Notebook on a two-helix binder for a WXG100 family type VII secretion target from Nocardia

The binder covers a long helical face of the target, where leucines, alanines and tryptophans are interrupted by polar and charged side chains. The target is a WXG100 family protein from Nocardia, possibly one domain of it; proteins of this family are small, helical and exported by the type VII secretion system.

Target sequence: MGGGADSFAVDIAALRIAAATLRDSAESLRLQARRIDEHMFGIGNDEAGRNYAEHGMSVHRGLEHLAGWLRDWATATATTASGLDTAVTEYERTDRERAEQTPR

One side of this surface is a helix carrying A14, L15, A18, L22, L29 and I36, with S28, Q32, R35 and H39 among them. The other side carries Y52, H55, V59, G62, L63, L66, W69 and W73, and continues to L84 and Y91. Near the turn between them lie I43, N45 and R50. A partner therefore meets mostly greasy and aromatic groups, with scattered chances for hydrogen bonds and a few positive charges.

The binder is an 87-residue minibinder made of two long helices joined by a short loop.

Starting binder: MKDKKYYKEVIELLEEVFEYLKKLLDILEEIEKILEKNSDDKDAPFVRRLYRRYRRFFREQLEPVLEEIKEDVEEIEKEEEEEEEED

Predicted starting complex, target first:
């Protein structure tokens, strides 16, 4: 193979799409966490029979854990998207500087 | 039956969340592959670490809890059906 420069070619467009998709996913994860909060049930589910209380508490705790995980995941995903945006910006700046260094 | 409809809505919500998380893992894997082609890229270890962390979390923690929630909801539905059939 020729020069090593070809092996370093970064697909900036693909990374931009990935970063945008991650930001959309982070927002969707936060929305899902809110939907889970709105569907909480447990001991106070007054339409359930008396045996419902134990299973209801278990479902409630599970939903609390899931909502917390989704929020944590959303934060980490948004942070990753920001890191990719920064990396793409650096790649574009370097490419522009190379183009400007090549006289007409 | 209000409670039965509500339990179905919870299960459907959990399934939608699960599919979203699978999609997110696929995206992270694709990013890792892109960055892996550039072995000198300092961002590759960052994304790889995040992907591995969430993949392990998904497999070891999320899937078991999701299954436990589904089982508990199914037990509630079963108990309600048995009460209806005793008439």
């Amino acid at each position: 193979m020729g020069g090593g420069a070809d092996s370093f070619a970064v697909d900036i467009a693909a990374l931009r799409i990935a970063a945008a998709t991650l930001r959309d996913s982070a927002e969707s994860l936060r929305l899902q966490a809110r939907r889970i909060d709105e569907h909480m049930f447990g001991i106070g589910n007054d339409e359930a029979g008396r045996n419902y209380a134990e299973h209801g508490m278990s479902v409630h705790r599970g939903l609390e854990h899931l909502a917390g995980w989704l929020r944590d995941w959303a934060t980490a995903t948004a942070t990753t998207a920001s890191g990719l945006d920064t990396a793409v910006t650096e790649y574009e700046r370097t490419d522009r500087e190379r183009a400007e260094q090549t006289p007409r | 039956m209000k409670d039965k409809k509500y339990y179905k809505e919870v299960i459907e919500l959990l399934e939608e969340v699960f599919e979203y998380l699978k999609k997110l893992l696929d995206i992270l894997e694709e990013i890792e592959k892109i960055l892996e082609k550039n072995s000198d890229d300092k961002d590759a270890p960052f994304v790889r670490r995040l992907y591995r962390r969430y993949r392990r979390f998904f497999r070891e923690q999320l899937e078991p809890v999701l299954e436990e929630i589904k089982e508990d909801v199914e037990e509630i539905e079963k108990e309600e059906e048995e009460e209806e059939e005793e008439d």

Every structure and every effect on binding described here was computed, by scoring interfaces in a structure prediction model; nothing was measured. The model could not settle on a placement for the starting binder, so the contacts of its original side chains are unknown.

Trial 1 combined V to I at position 10, in the first helix, with D to N at position 72, in the second. What V10 and D72 touched could not be read. By the model, the new version was about as likely to bind as the starting binder, which remained the best design so far. I10 rested against the target's I43, and N72 hydrogen-bonded to H55. Both contacts suit their chemistry, but they brought no predicted gain.

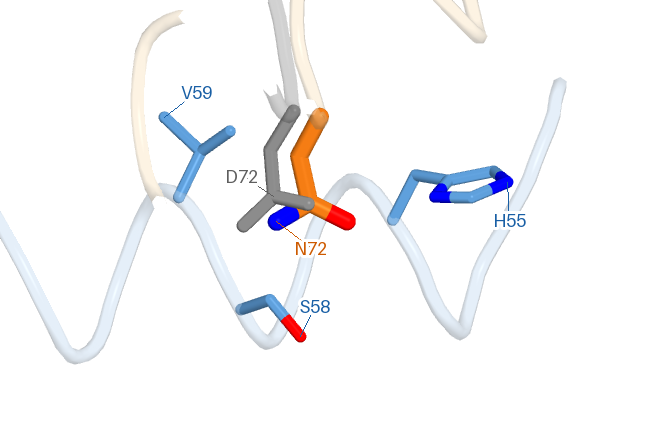
D72N in close-up, with the old side chain gray, the new one orange, and target residues H55, S58 and V59 blue. Dashes in these pictures mark polar contacts in a single prediction; some don't hold up in repeat predictions, and the text doesn't count them.

Trial 2 paired L to N at position 14 in the first helix with F to M at position 57 in the second. The old contacts were again unknown. This version was less likely to bind, by the model, and was set aside. No reliable contacts appeared for N14 or M57. One possible reason is that asparagine puts a polar amide where a greasy leucine had been, though the shared result cannot be pinned on either replacement.

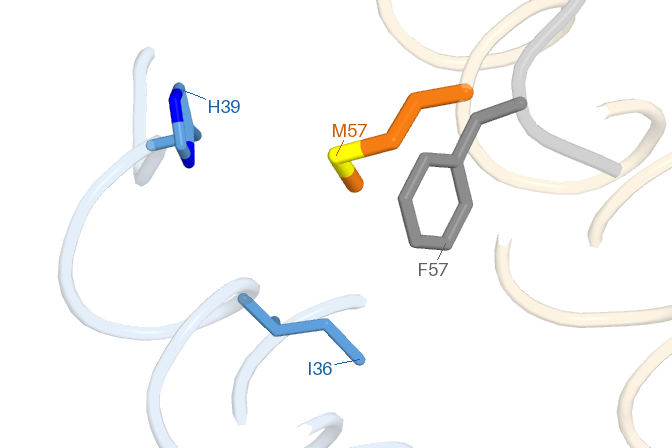
F57M in close-up, with the old binder laid onto the new pose and target residues I36 and H39 shown.

Trial 3 brought back D to N at position 72, this time with I to E at position 34 in the first helix. Neither original residue had a dependable contact to compare. The predicted chance of binding did not move, and the starting binder was kept. The placement stayed uncertain, so the contacts offer no explanation.

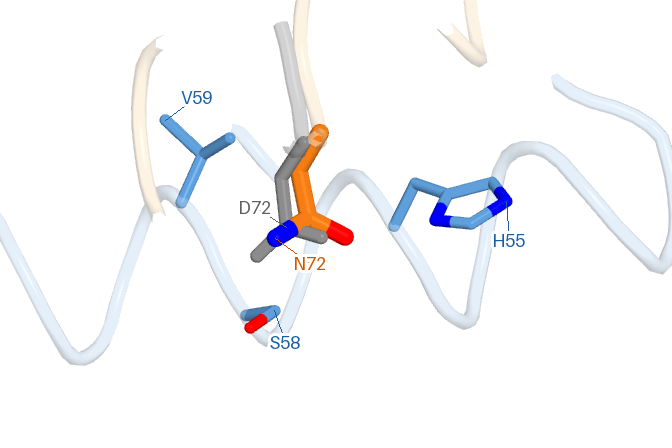
D72N in close-up, with target residues H55, S58 and V59.

Trial 4 changed D to N at position 3, near the binder's start, and E to R at position 79, far along the second helix. Their earlier surroundings were unresolved. Again the model saw no real difference, and neither replacement was carried forward. N3 found no lasting partner, while R79 lay against the target's Y52. That single contact, at the edge of the site, was probably too little to matter.

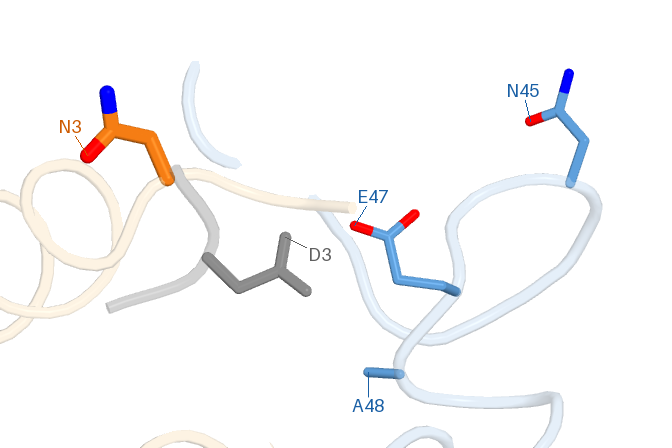
D3N in close-up, with target residues N45, E47 and A48.

Trial 5 made two cuts in the first helix, E to G at position 9 and L to A at position 13. The contacts of E9 and L13 were not known at this stage. The pair was less likely to bind, by the model, so the best design so far stood. No trustworthy contacts emerged. Both replacements remove side-chain bulk, and glycine also makes a helix more flexible, which may have contributed.

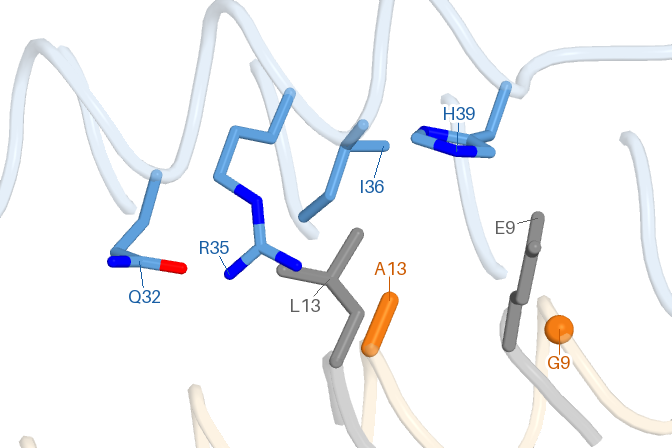
L13A and E9G in close-up, with target residues Q32, R35, I36 and H39.

Trial 6 removed two hydroxyl groups from the first helix, with Y to F at position 7 and Y to F at position 20. What the tyrosines had touched was unclear. Predicted binding was about level with the starting binder, which was retained. F7 sat on the target's I43, and F20 on S28, L29 and Q32. Position 20 evidently faces a partly polar patch, where a phenylalanine can pack but cannot hydrogen-bond through its side chain.

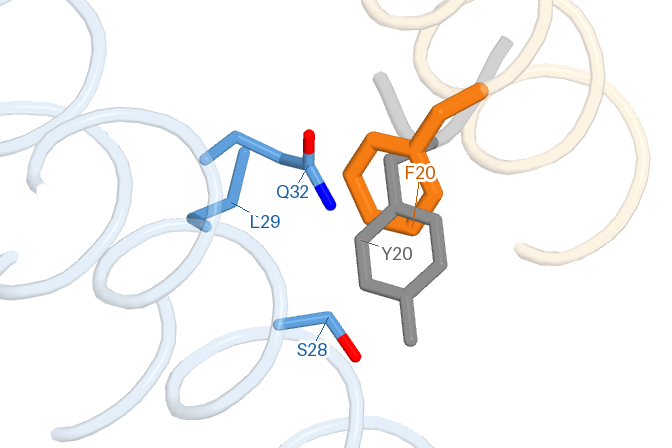
Y20F in close-up, with target residues S28, L29 and Q32.

Trial 7 tried I to V at position 31 in the first helix and E to I at position 68 in the second. No earlier contacts could be assigned. The model rated the result no more and no less likely to bind, and the starting binder stayed in place. With no confident placement, the contacts do not say why.

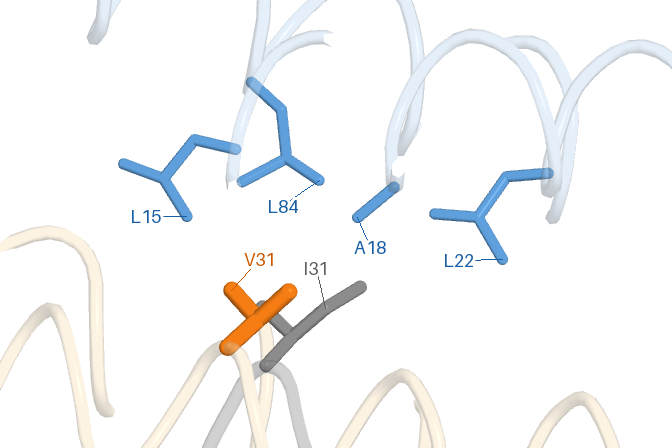
I31V in close-up, with target residues L15, A18, L22 and L84.

Trial 8 joined three replacements: Y to Q at position 20 in the first helix, N to A at position 38 in the loop, and F to M at position 46 at the start of the second helix. As before, the old contacts were unresolved. This version was far more likely to bind, by the model, and became the best design so far, carrying all three forward. Q20 hydrogen-bonded to the target's S28, M46 packed against T80, and A38 only grazed F8 and V10. A polar glutamine plausibly suits the patch around S28, but the three changes were never separated.

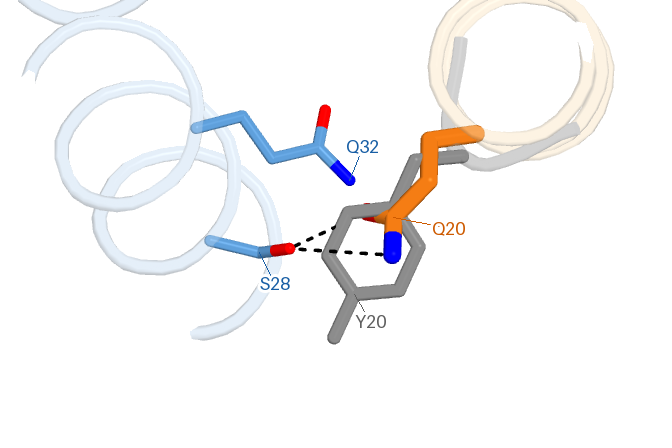
Y20Q in close-up, with target residues S28 and Q32.

Trial 9 replaced D with N at position 40 in the loop and V with M at position 73 in the second helix. D40 had held no lasting contact, while V73 had packed on the target's V59. The outcome was a draw in the model's estimate, and neither replacement was kept. N40 gained a hydrogen bond to Y91, but M73 lost its hold on V59, and contacts to L84, W69 and G62 elsewhere also faded. The gain and the losses may have offset each other.

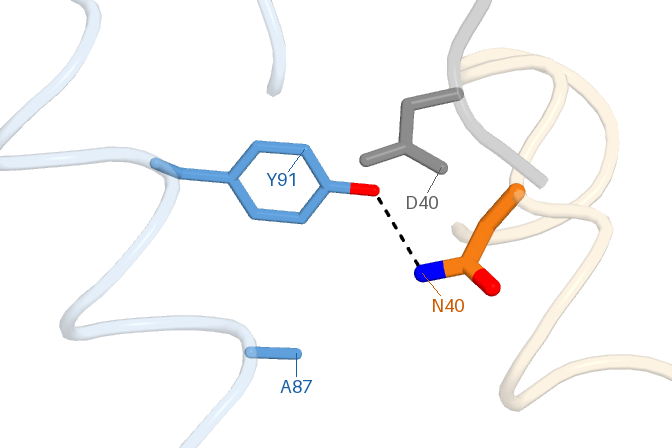
D40N in close-up, with target residues A87 and Y91.

Trial 10 shortened two greasy side chains, with L to A at position 14 and I to V at position 69. L14 had lightly touched the target's L63 and L66, and I69 had packed on V59 and G62. The model judged this version less likely to bind, and the best design so far was unchanged. A14 kept only a slight touch on L66, and V69 held nothing steadily. Lost nonpolar contact is the likely reason, with the blame shared between the two.

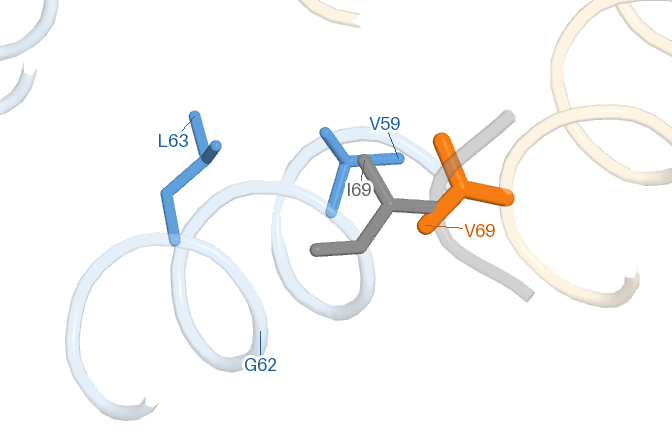
I69V in close-up, with target residues V59, G62 and L63.

Trial 11 changed Y to K at position 54 and E to S at position 79, both in the second helix. Y54 had packed on the target's W73, and E79 had only brushed H55. Together they made the design more likely to bind, by the model, and both were carried forward in a new best design so far. K54 still lay on W73, and S79 now met Y52. Lysine's long carbon chain can cover an aromatic ring while its charge stays in water, which may have helped.

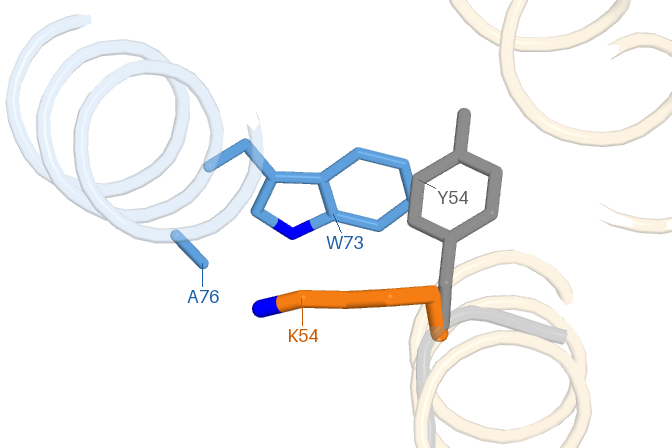
Y54K in close-up, with target residues W73 and A76.

Trial 12 altered L to I at position 62 and V to N at position 65, again in the second helix. L62 had packed on the target's W69 and W73, and V65 on W69. The model found the pair more likely to bind, and both joined the best design so far. I62 kept both tryptophans. N65 kept W69 and added a hydrogen bond from its side chain to the backbone of G62. That extra polar contact is a reasonable explanation, though the two replacements were not tested apart.

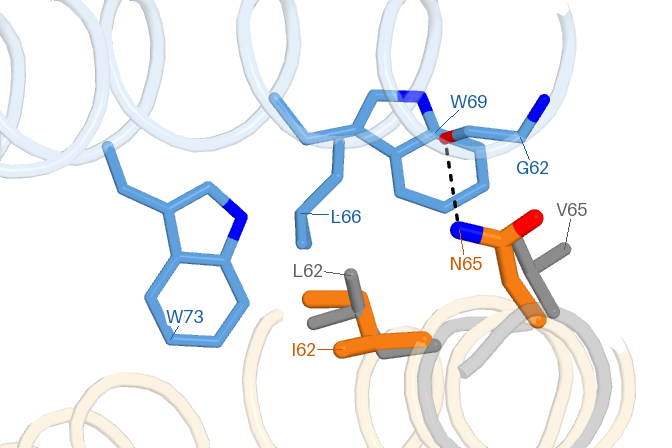
L62I and V65N in close-up, with target residues G62, L66, W69 and W73.

Trial 13 made three conservative replacements: L to I at position 28 and I to L at position 31 in the first helix, and Q to N at position 61 in the second. L28 had lightly touched the target's L22, I31 had packed on A18, L22 and L84, and Q61 had packed on W69. Predicted binding held steady, and none of the three was adopted. I28 and N61 kept their neighbors, while L31 kept only L84. A salt bridge between the binder's E83 and the target's R50 also disappeared. Such similar side chains may simply be interchangeable here.

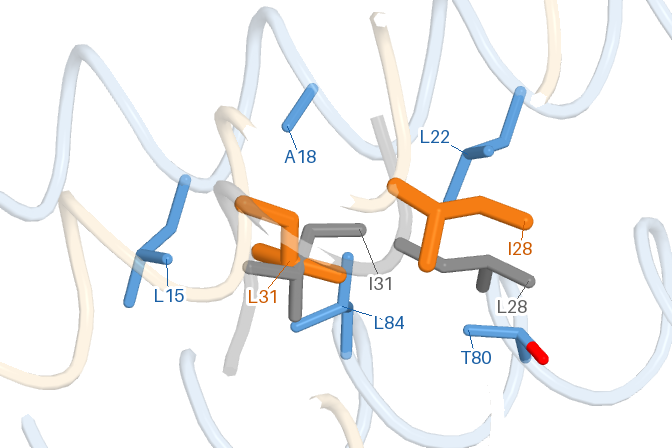
I31L and L28I in close-up, with target residues L15, A18, L22, T80 and L84.

Trial 14 placed two tryptophans in the first helix, E to W at position 16 and L to W at position 25. E16 had hydrogen-bonded to the target's Q32 and formed a salt bridge with R35; L25 had packed on W73. The design became far less likely to bind, by the model, and both replacements were dropped. W25 still reached W73, but W16 only packed on Q32. Losing the negative charge opposite R35 is a likely cause, although the larger residue at position 25 may have contributed.

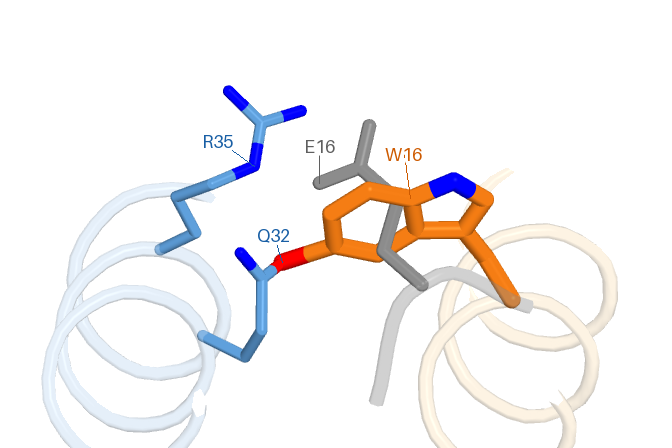
E16W in close-up, with target residues Q32 and R35.

Trial 15 combined Y to W at position 6 in the first helix with I to L at position 62 and E to T at position 68 in the second. Y6 had packed on the target's H39, G42 and I43, with side-chain hydrogen bonds to the backbone of H39 and I43. I62 had covered W69 and W73, and E68 had barely met S58. The combination was less likely to bind, by the model, so the best design so far was kept. W6 moved onto F41, G42 and V59 without those hydrogen bonds, L62 held both tryptophans, and T68 had no stable contact. The lost hydrogen bonds at position 6 are the clearest suspect.

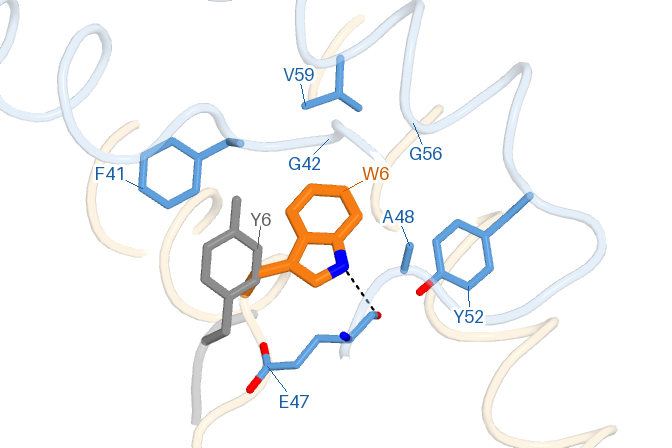
Y6W in close-up, with target residues F41, G42, E47, A48, Y52, G56 and V59.

Trial 16 tested V to L at position 47 and R to Y at position 53, both in the second helix. Neither V47 nor R53 had a steady partner on the target. The model called it even, and the best design so far was not replaced. L47 only skimmed T80, and Y53 still touched nothing reliably. Elsewhere, contacts with Y52 and the salt bridge to R50 were lost. Both positions seem to lie at the margin of the interface, which fits the flat result.

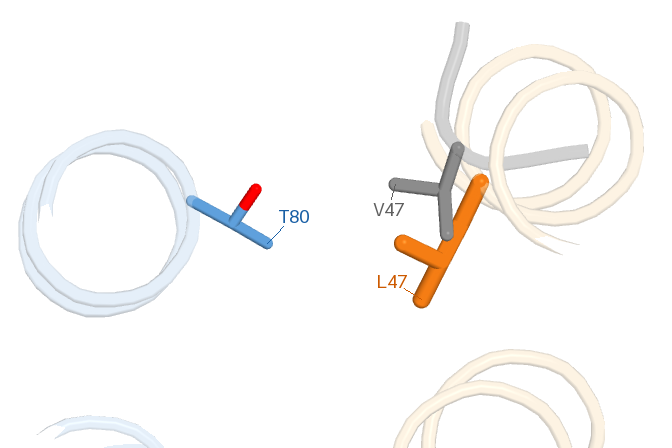
V47L in close-up, with target residue T80.

The overall best was the design reached in trial 12. It carries Q20, A38, M46, K54, I62, N65 and S79, and the model considers it far more likely to bind than the starting binder, now with a confident placement.

Final binder: MKDKKYYKEVIELLEEVFEQLKKLLDILEEIEKILEKASDDKDAPMVRRLYRRKRRFFREQIEPNLEEIKEDVEEIEKSEEEEEEED

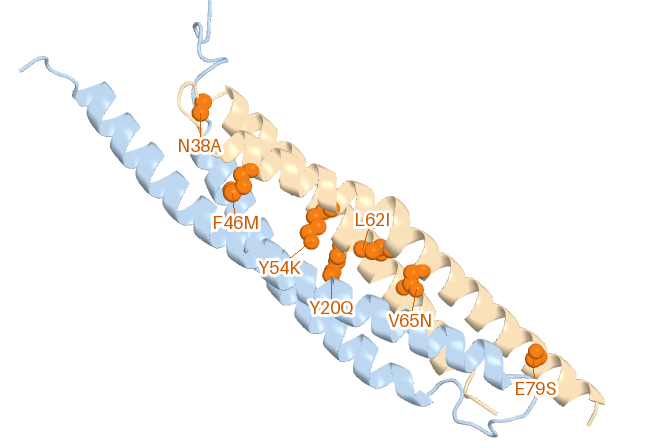
The whole final complex, with the target pale blue, the binder pale orange, and the side chains that differ from the start shown as orange spheres.

The predictions favor a binder that covers this target's greasy helical face and meets its polar groups with matching side chains. In the second helix, I62, F57 and Q61 cover W69 and W73, and K54 also lies on W73. Leucine and isoleucine both hold the tryptophans at position 62, while position 54 appears to suit a long side chain with a greasy stem. N65 is favored for reaching the backbone of G62 while keeping W69, and I69 for its nonpolar bulk beside G62 and L63. In the first helix, L21, L24 and L25 approach W73, while I31 and I34 fill the region around A14, L15, A18, L22 and L84. Isoleucine and leucine look similar at position 31.

The polar positions need more specific partners. Near Q32 and R35, position 16 is best served by a negative side chain that can also hydrogen-bond. Position 20 seems to suit glutamine, and position 6 a tyrosine that can reach the backbone near H39 and I43. The salt bridge from E83 to R50 looks less critical, since it vanished twice without a predicted penalty.

What to avoid, with the caution that these replacements were tested in combination, is trading the acid at position 16 for a bulky aromatic, replacing Y6 with tryptophan, or trimming nonpolar side chains at positions 13, 14 and 69. A new contact at the edge of the site, such as those made by R79 or N40, should not be expected to improve binding by itself.